Client: The target is a DUF3168 domain-containing protein from Eubacteriales. Its site mixes exposed strand backbone, greasy side chains and charges, so a partner must satisfy hydrogen bonds and cover hydrophobic surface without stranding a charge.

The target sequence is: MQAIIDAVSSLVQTAYPDYDIYLEEIQEGFSRPSFSVVFIQETQTDKNQRFYARNIILYVIFNAALNANNNPDKAMQYTVYENIRELFSSGFFSVGDRKIKIRQITGGPKGKEIYLGFNLDTTESRPEPSGQAELAGSMQIQFDM

The starting minibinder, 85 residues long, is: DDLDFENAVVEVEVEGEPTIVFDLKNTDISEKSFKNPQKLAKEFIKEMKKNGYEPKKGDEIDAYVTAPTKSGKLLMYEFILDIIN

Here is the predicted structure of the unmutated complex.
Amino acid sequence: MQAIIDAVSSLVQTAYPDYDIYLEEIQEGFSRPSFSVVFIQETQTDKNQRFYARNIILYVIFNAALNANNNPDKAMQYTVYENIRELFSSGFFSVGDRKIKIRQITGGPKGKEIYLGFNLDTTESRPEPSGQAELAGSMQIQFDM
Amino acid sequence: DDLDFENAVVEVEVEGEPTIVFDLKNTDISEKSFKNPQKLAKEFIKEMKKNGYEPKKGDEIDAYVTAPTKSGKLLMYEFILDIIN
């Protein structure tokens, strides 16, 4: 889990190296502009004796600077939202030697902040050697792209 | 003894690349896809592109589909894709 959070945070930081990134939803006493990266939920589902699937919900929250009337800069919110969304537009990102699939990105303004919600998928083999699959067939395909 | 496609996992290997692993349920690949080798290959390539792999001429792609059967056996099918253009 921490590796996934670190990978997302690092990607955000490549786009905004001067902004603080908090690993929790902040109520007060934080710098602006800044980000929060928040783990929301994980579901693990067994697939078979060898594999299991993980589904992870994670938020990236942009805390825009506030003006004298205590309101966020909406143009900045939308610009940052689009830039962060585009960082993940390929539909995946790497964590170590694995690719994490992005099933869905959701988001929008909430209160004084703007949110991106990431629905992430990864399928992993079990750590113990237990994949006693019987080879049932083999096929060779020549494919002209 | 029918395959349980809900619980099938695909591993894709190309020399010099990390193994790509995906849950068949989360793809457009269906039981019908396995009856048409060219369609199946196209669909494997589609999933690999989603994972940042761009196929090129001369690549050999090894795809392993591991699935339980309805009776509880665990079976593996191997697909060797040769990219010829």
């Amino acid at each position: 889990m921490q590796a996934i959070i670190d990978a997302v945070s690092s990607l955000v930081q490549t786009a905004y190296p001067d902004y603080d990134i908090y690993l929790e939803e902040i109520q007060e006493g934080f710098s602006r502009p800044s980000f929060s990266v928040v783990f929301i939920q994980e579901t693990q589902t067994d697939k078979n004796q060898r594999f299991y699937a993980r589904n992870i919900i994670l938020y990236v929250i942009f805390n825009a600077a506030l003006n004298a009337n205590n309101n966020p800069d909406k143009a900045m919110q939308y610009t940052v939202y689009e830039n962060i969304r585009e960082l993940f537009s390929s539909g995946f990102f790497s964590v170590g030697d694995r690719k994490i699939k992005i099933r869905q990105i959701t988001g929008g303004p909430k209160g004084k902040e703007i949110y991106l919600g990431f629905n992430l998928d990864t399928t992993e083999s079990r750590p113990e050697p237990s994949g006693q699959a019987e080879l049932a067939g083999s096929m060779q395909i020549q494919f002209d792209m | 003894d029918d395959l349980d496609f809900e619980n099938a996992v695909v591993e894709v290997e190309v020399e010099g690349e990390p193994t790509i692993v995906f849950d068949l349920k989360n793809t457009d690949i269906s039981e019908k896809s396995f009856k048409n080798p060219q369609k199946l290959a196209k669909e494997f390539i589609k999933e690999m592109k989603k994972n940042g792999y761009e196929p090129k001429k001369g690549d050999e792609i090894d795809a392993y589909v591991t699935a339980p059967t309805k009776s509880g056996k665990l079976l593996m099918y191997e697909f060797i894709l040769d990219i010829i253009n």

How does it sit?

Consultant: Everything I say about structures and binding comes from computational prediction, not measurement. The binder's fourth strand pairs with the target's backbone from E134 to F143, and its second helix lies against target M139, I141 and F143. Its first two strands cover target K47, F51 and T123.

Client: Swaps are always in the binder, and the residues they touch are the target's. The first trial is A41→M with L74→W. A41 rests on I141 and F143, and L74 on N48, Q49 and A133.

Consultant: The pair is expected to reduce affinity sharply. No reliable complex emerges, so there are no contacts to read. Both side chains grow, and either might crowd the interface.

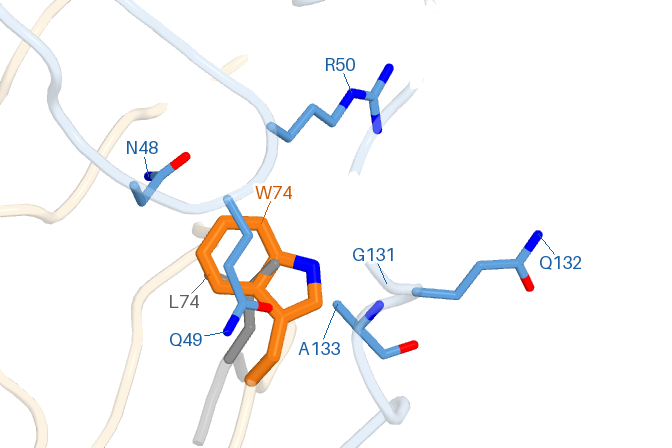
Binder L74→W near target N48, Q49 and A133, with the old side chain gray, the new one orange and the target blue. Here and below, any dashes link polar atoms that lie close in one sampled model; only those that persist from model to model count as bonds in the text.

Client: Next are V21→I and I80→L. V21 touches target F51 and T123, while I80 lies on Q140 and pairs with M139 and I141.

Consultant: These are expected to enhance affinity, and the design becomes the incumbent, our best so far. Both keep their partners, and binder L74 now reaches R50. A closer hydrophobic fit is plausible, though neither swap is isolated.

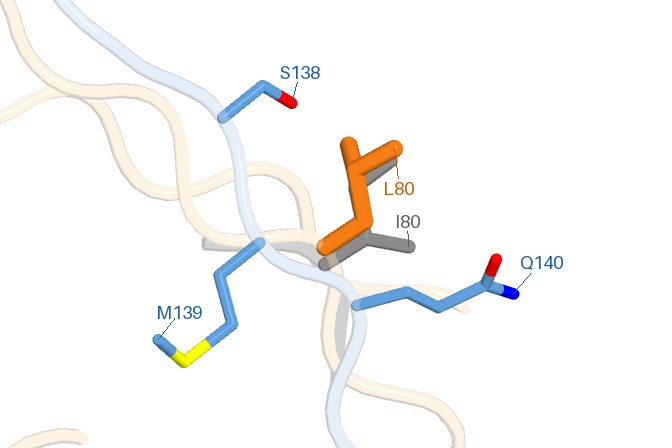
Binder I80→L beside target S138, M139 and Q140.

Client: What about L75→Y and L80→S? L75 contacts E134 and A136, and L80 contacts Q140.

Consultant: Expected affinity falls. Both retain their partners, but binder H-bonding from E78 to S138 disappears. Serine may cover Q140 less well, or tyrosine may fit awkwardly.

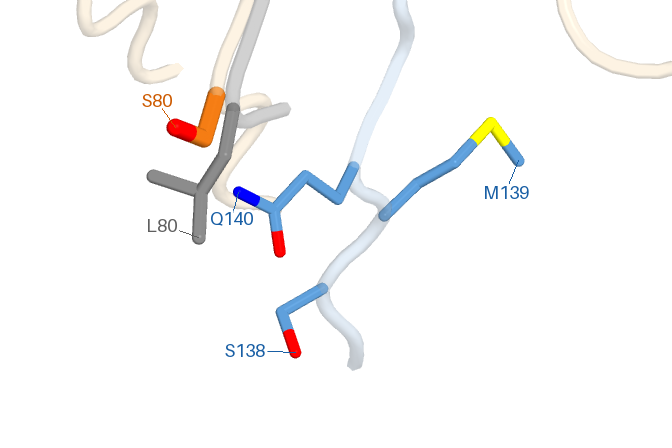
Binder L80→S beside target S138, M139 and Q140.

Client: And L74→F with E78→L? L74 nestles among N48, Q49, R50 and A133, and E78 hydrogen-bonds to S138.

Consultant: Affinity is expected to stay about level, so the incumbent stands. F74 adds Q132, while L78 keeps the backbone pairing but loses the bond to S138. The effects may cancel, or both may be small.

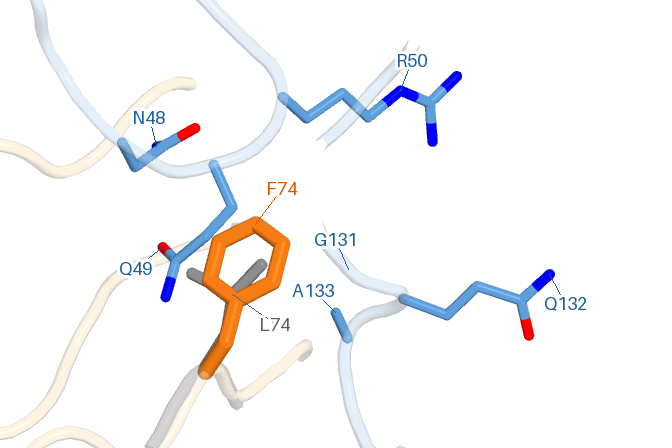
Binder L74→F near target N48, R50 and Q132.

Client: Now N51→F and I84→V. Binder N51 only grazes K99, and I84 touches Q142 and D144.

Consultant: Together they are expected to enhance affinity, and both carry forward. Binder F51 lies against K99 and K101 and makes a backbone hydrogen bond to K99, while V84 keeps the old contacts. The ring may suit the lysines' hydrocarbon stems, though valine could contribute too.

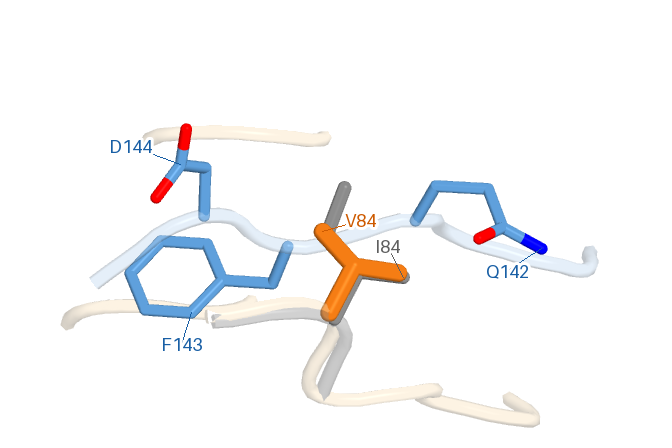
Binder I84→V beside target Q142, F143 and D144.

Client: Take N26→L, K50→E, E78→H and D82→S. N26 has no lasting partner, and K50 brushes S90, F92 and K101. E78 bonds to S138, and D82 to Q140.

Consultant: The expectation is enhanced affinity, making this the incumbent. L26 reaches D121, H78 keeps the S138 bond, and S82 gives up Q140. Binder E50 and E47 both form salt bridges with K101, and binder D23 gains a backbone bond to T123. Replacing a like charge with an opposite one probably helps, but the credit is shared.

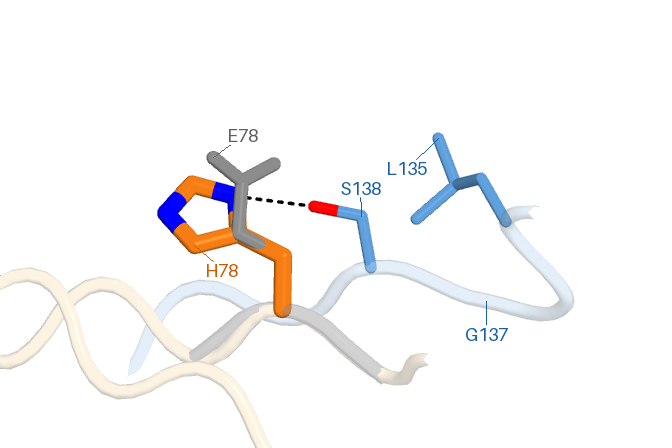
Binder E78→H near target L135, G137 and S138.

Client: How about N7→F and I83→N? N7 touches K47 and bonds through backbone to N48, and I83 rests on M145.

Consultant: A large reduction in affinity is expected. F7 keeps its contacts, while N83 touches F143 and bonds to the M145 backbone. The binder's D23–T123 bond and L26–D121 contact vanish. A polar amide may suit that greasy neighbourhood poorly.

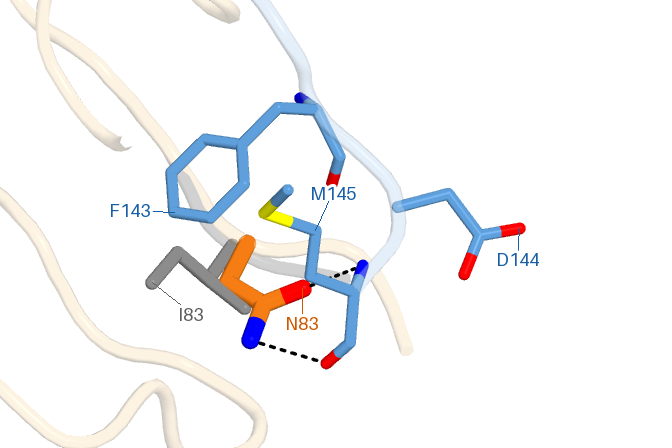
Binder I83→N beside target F143, D144 and M145.

Client: Then N7→K, Q38→M, P68→Q and S82→Y. N7 and P68 contact N48, Q38 bonds to the Q142 backbone, and S82 pairs with I141 and F143.

Consultant: This set is expected to reduce affinity greatly. M38 trades its hydrogen bond for contact with F143, Q68 adds a bond to Q49, and Y82 gains nothing. K7 puts a positive charge beside target K47. That charge or the lost bond could be responsible.

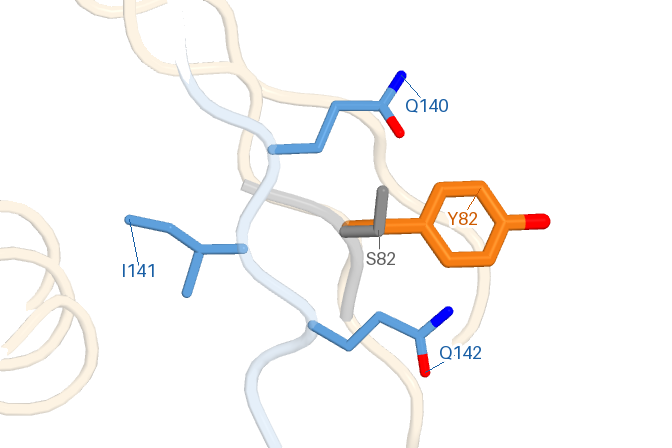
Binder S82→Y beside target Q140, I141 and Q142.

Client: What of P37→G and L74→I? P37 sits on M139 and I141, and L74 in the N48 to R50 turn.

Consultant: Expected affinity drops steeply. I74 keeps leucine's partners, but G37 hardly reaches its own. Losing the proline ring probably uncovers hydrophobic surface and loosens the helix.

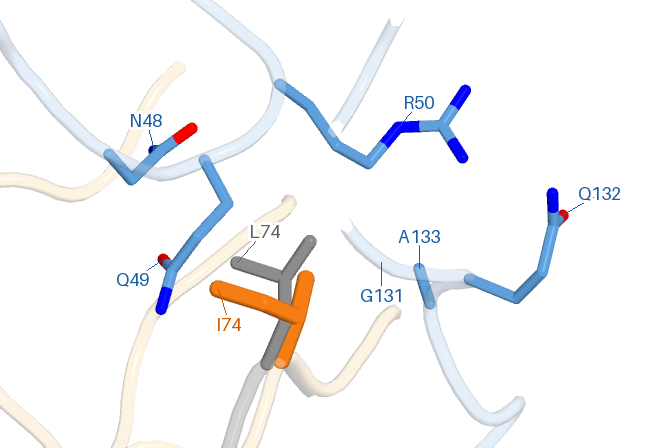
Binder L74→I near target N48, Q49 and R50.

Client: Consider E47→Q and M76→I. Binder E47 forms a salt bridge with K101, and M76 lies on L135.

Consultant: They are expected to reduce affinity. I76 keeps L135 and adds A133, whereas Q47 has no stable partner. The missing charge pair is a likely cause, though branching at 76 could matter.

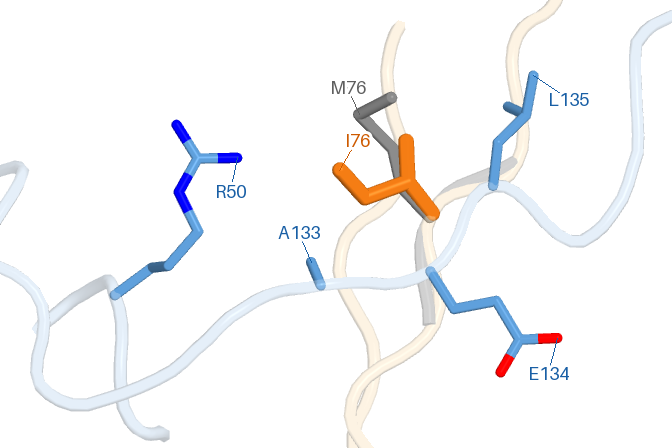
Binder M76→I near target A133, E134 and L135.

Client: Next, P18→N, D23→S, F51→V and M76→R. P18 skims D97 and K99, and D23 holds K47 and T123. Binder F51 covers K99 and K101, and M76 covers L135.

Consultant: Here affinity is expected to be much reduced. N18 and S23 have no persistent contacts, V51 retains only K99, and R76 leaves L135 for A133. Losing a salt bridge and hydrophobic cover together probably adds up.

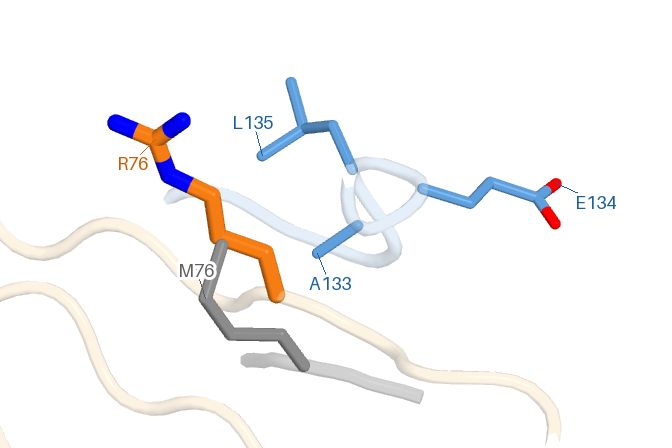
Binder M76→R near target A133, E134 and L135.

Client: And V9→A with E50→Q? V9 touches target K47, F51 and T123, and E50 pairs with the charge of K101.

Consultant: Reduced affinity is expected. A9 reaches only target F51, and Q50 offers K101 a hydrogen bond in place of the salt bridge. Either downgrade could explain it.

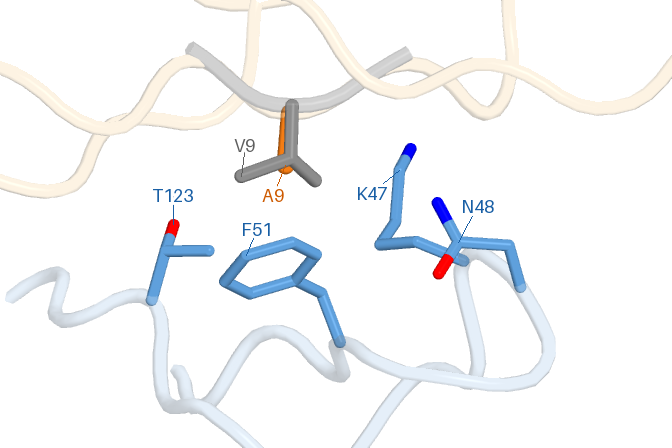
Binder V9→A near target K47, F51 and T123.

Client: Now A41→H and L74→M. A41 faces I141 and F143, and L74 the N48 to R50 turn.

Consultant: The pair is expected to reduce affinity heavily. H41 keeps its partners, and M74 loses R50. As with methionine, a larger residue at 41 may be cramped, but position 74 changes both times.

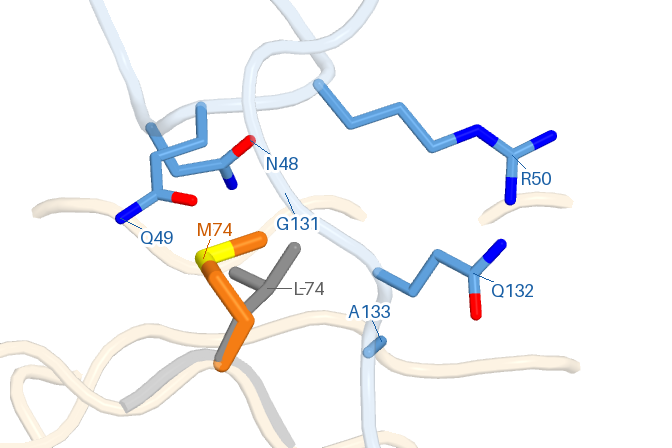
Binder L74→M near target N48, Q49 and R50.

Client: How do K25→R, L26→Y, P37→L and L81→F fare? K25 grazes K47 and L81 grazes I141. L26 touches D121, and P37 touches M139 and I141.

Consultant: Expect a steep reduction in affinity. R25 brings like charge close to K47, Y26 shifts to R103, L37 keeps its partners, and F81 presses on I141. Repulsion or crowding may outweigh the added contact.

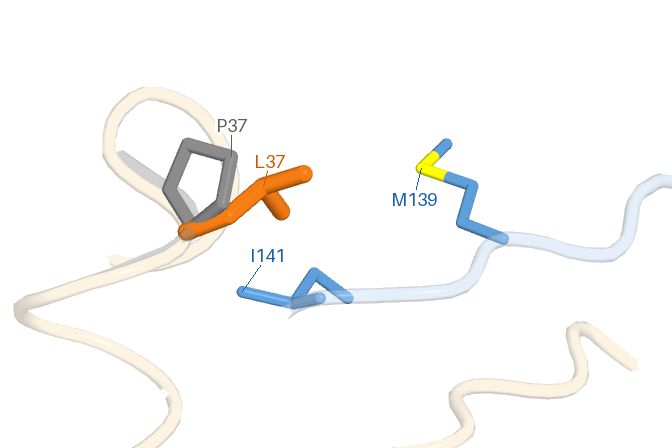
Binder P37→L against target M139 and I141.

Client: Take D23→P, E47→W, V84→T and N85→D. D23 bridges to target K47, and binder E47 to K101. V84 touches D144, and N85 brushes D144 and M145.

Consultant: These are expected to reduce affinity. T84 adds hydrogen bonds to F143 and D144, and D85 stays marginal. P23 and W47 each forfeit a salt bridge, which probably costs more.

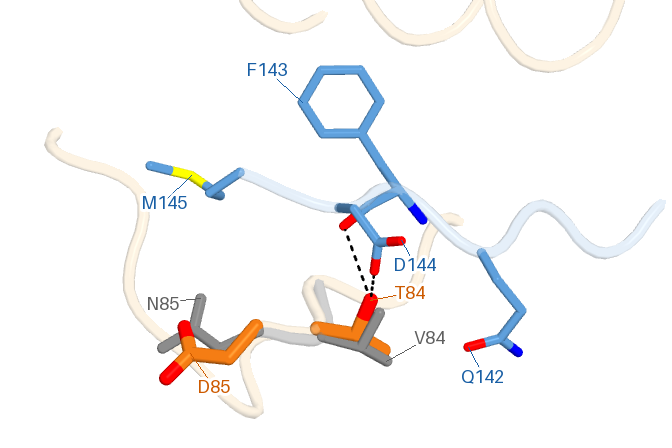
Binder V84→T and N85→D near target F143, D144 and M145.

Client: What about N7→D and L74→K? N7 contacts K47 and N48, and L74 contacts N48, Q49, R50 and A133.

Consultant: Expected affinity plunges, and no trustworthy arrangement remains to inspect. Lysine near target R50 could be repelled, but the aspartate's part is unknown.

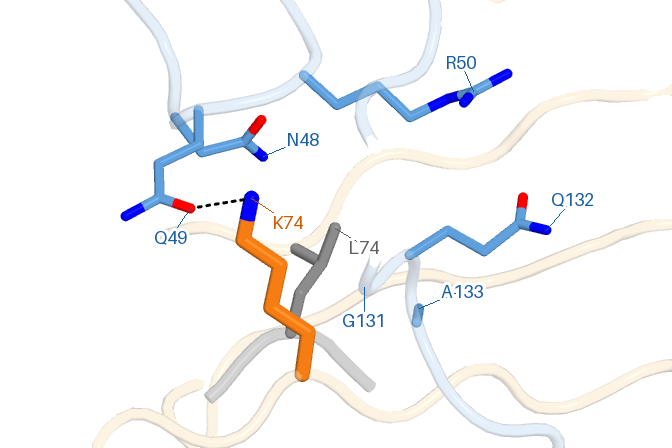
Binder L74→K near target N48, Q49 and R50.

Client: And V9→L with T66→S? Both touch target F51, and V9 also meets K47 and T123.

Consultant: They are expected to reduce affinity severely. Both keep their partners, so their own contacts don't explain it, though the binder's D23–T123 bond and L26–D121 contact go again. Each swap removes a beta-branched residue, which may weaken the binder's sheet.

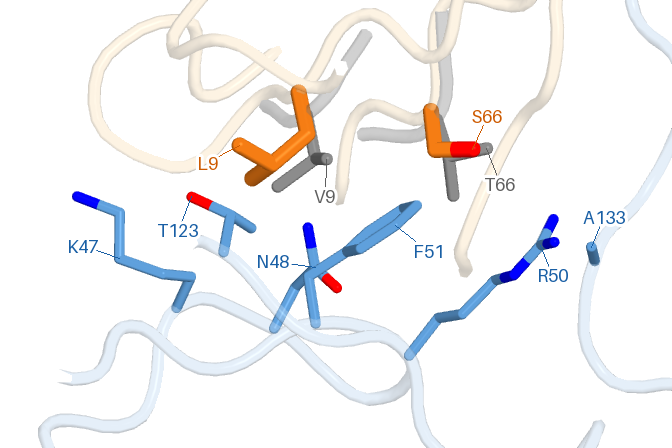
Binder V9→L and T66→S near target K47, F51 and T123.

Client: Which design is best overall?

Consultant: The one carrying V21→I, N26→L, K50→E, N51→F, E78→H, I80→L, D82→S and I84→V. Its modelled interface is confident, and its expected affinity is far above the start's.

Its sequence is: DDLDFENAVVEVEVEGEPTIIFDLKLTDISEKSFKNPQKLAKEFIKEMKEFGYEPKKGDEIDAYVTAPTKSGKLLMYHFLLSIVN

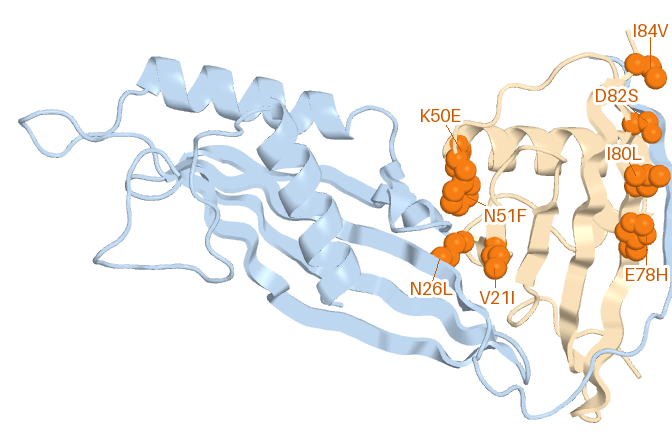
The final complex, with the target pale blue, the binder pale orange and side chains that differ from the start as orange spheres.

Client: So what does this target want?

Consultant: The predictions favor a binder strand, positions 74 to 84, paired along target E134 to F143. It carries hydrophobic residues at 74, 76, 80 and 83, with leucine or perhaps phenylalanine at 74. Compact P37 and A41 cover the target's M139, I141 and F143 patch, while binder V9, I21 and T66 meet target F51.

For the target's lysines, they favor acids at binder 23, facing K47, and at 47 and 50, facing K101, plus a ring at 51 against K99 and K101. They disfavor bulk at binder 41, replacing proline at 37, removing those acids, and adding positive charge near target K47 or R50. Since the swaps come in groups, each of these preferences is an inference.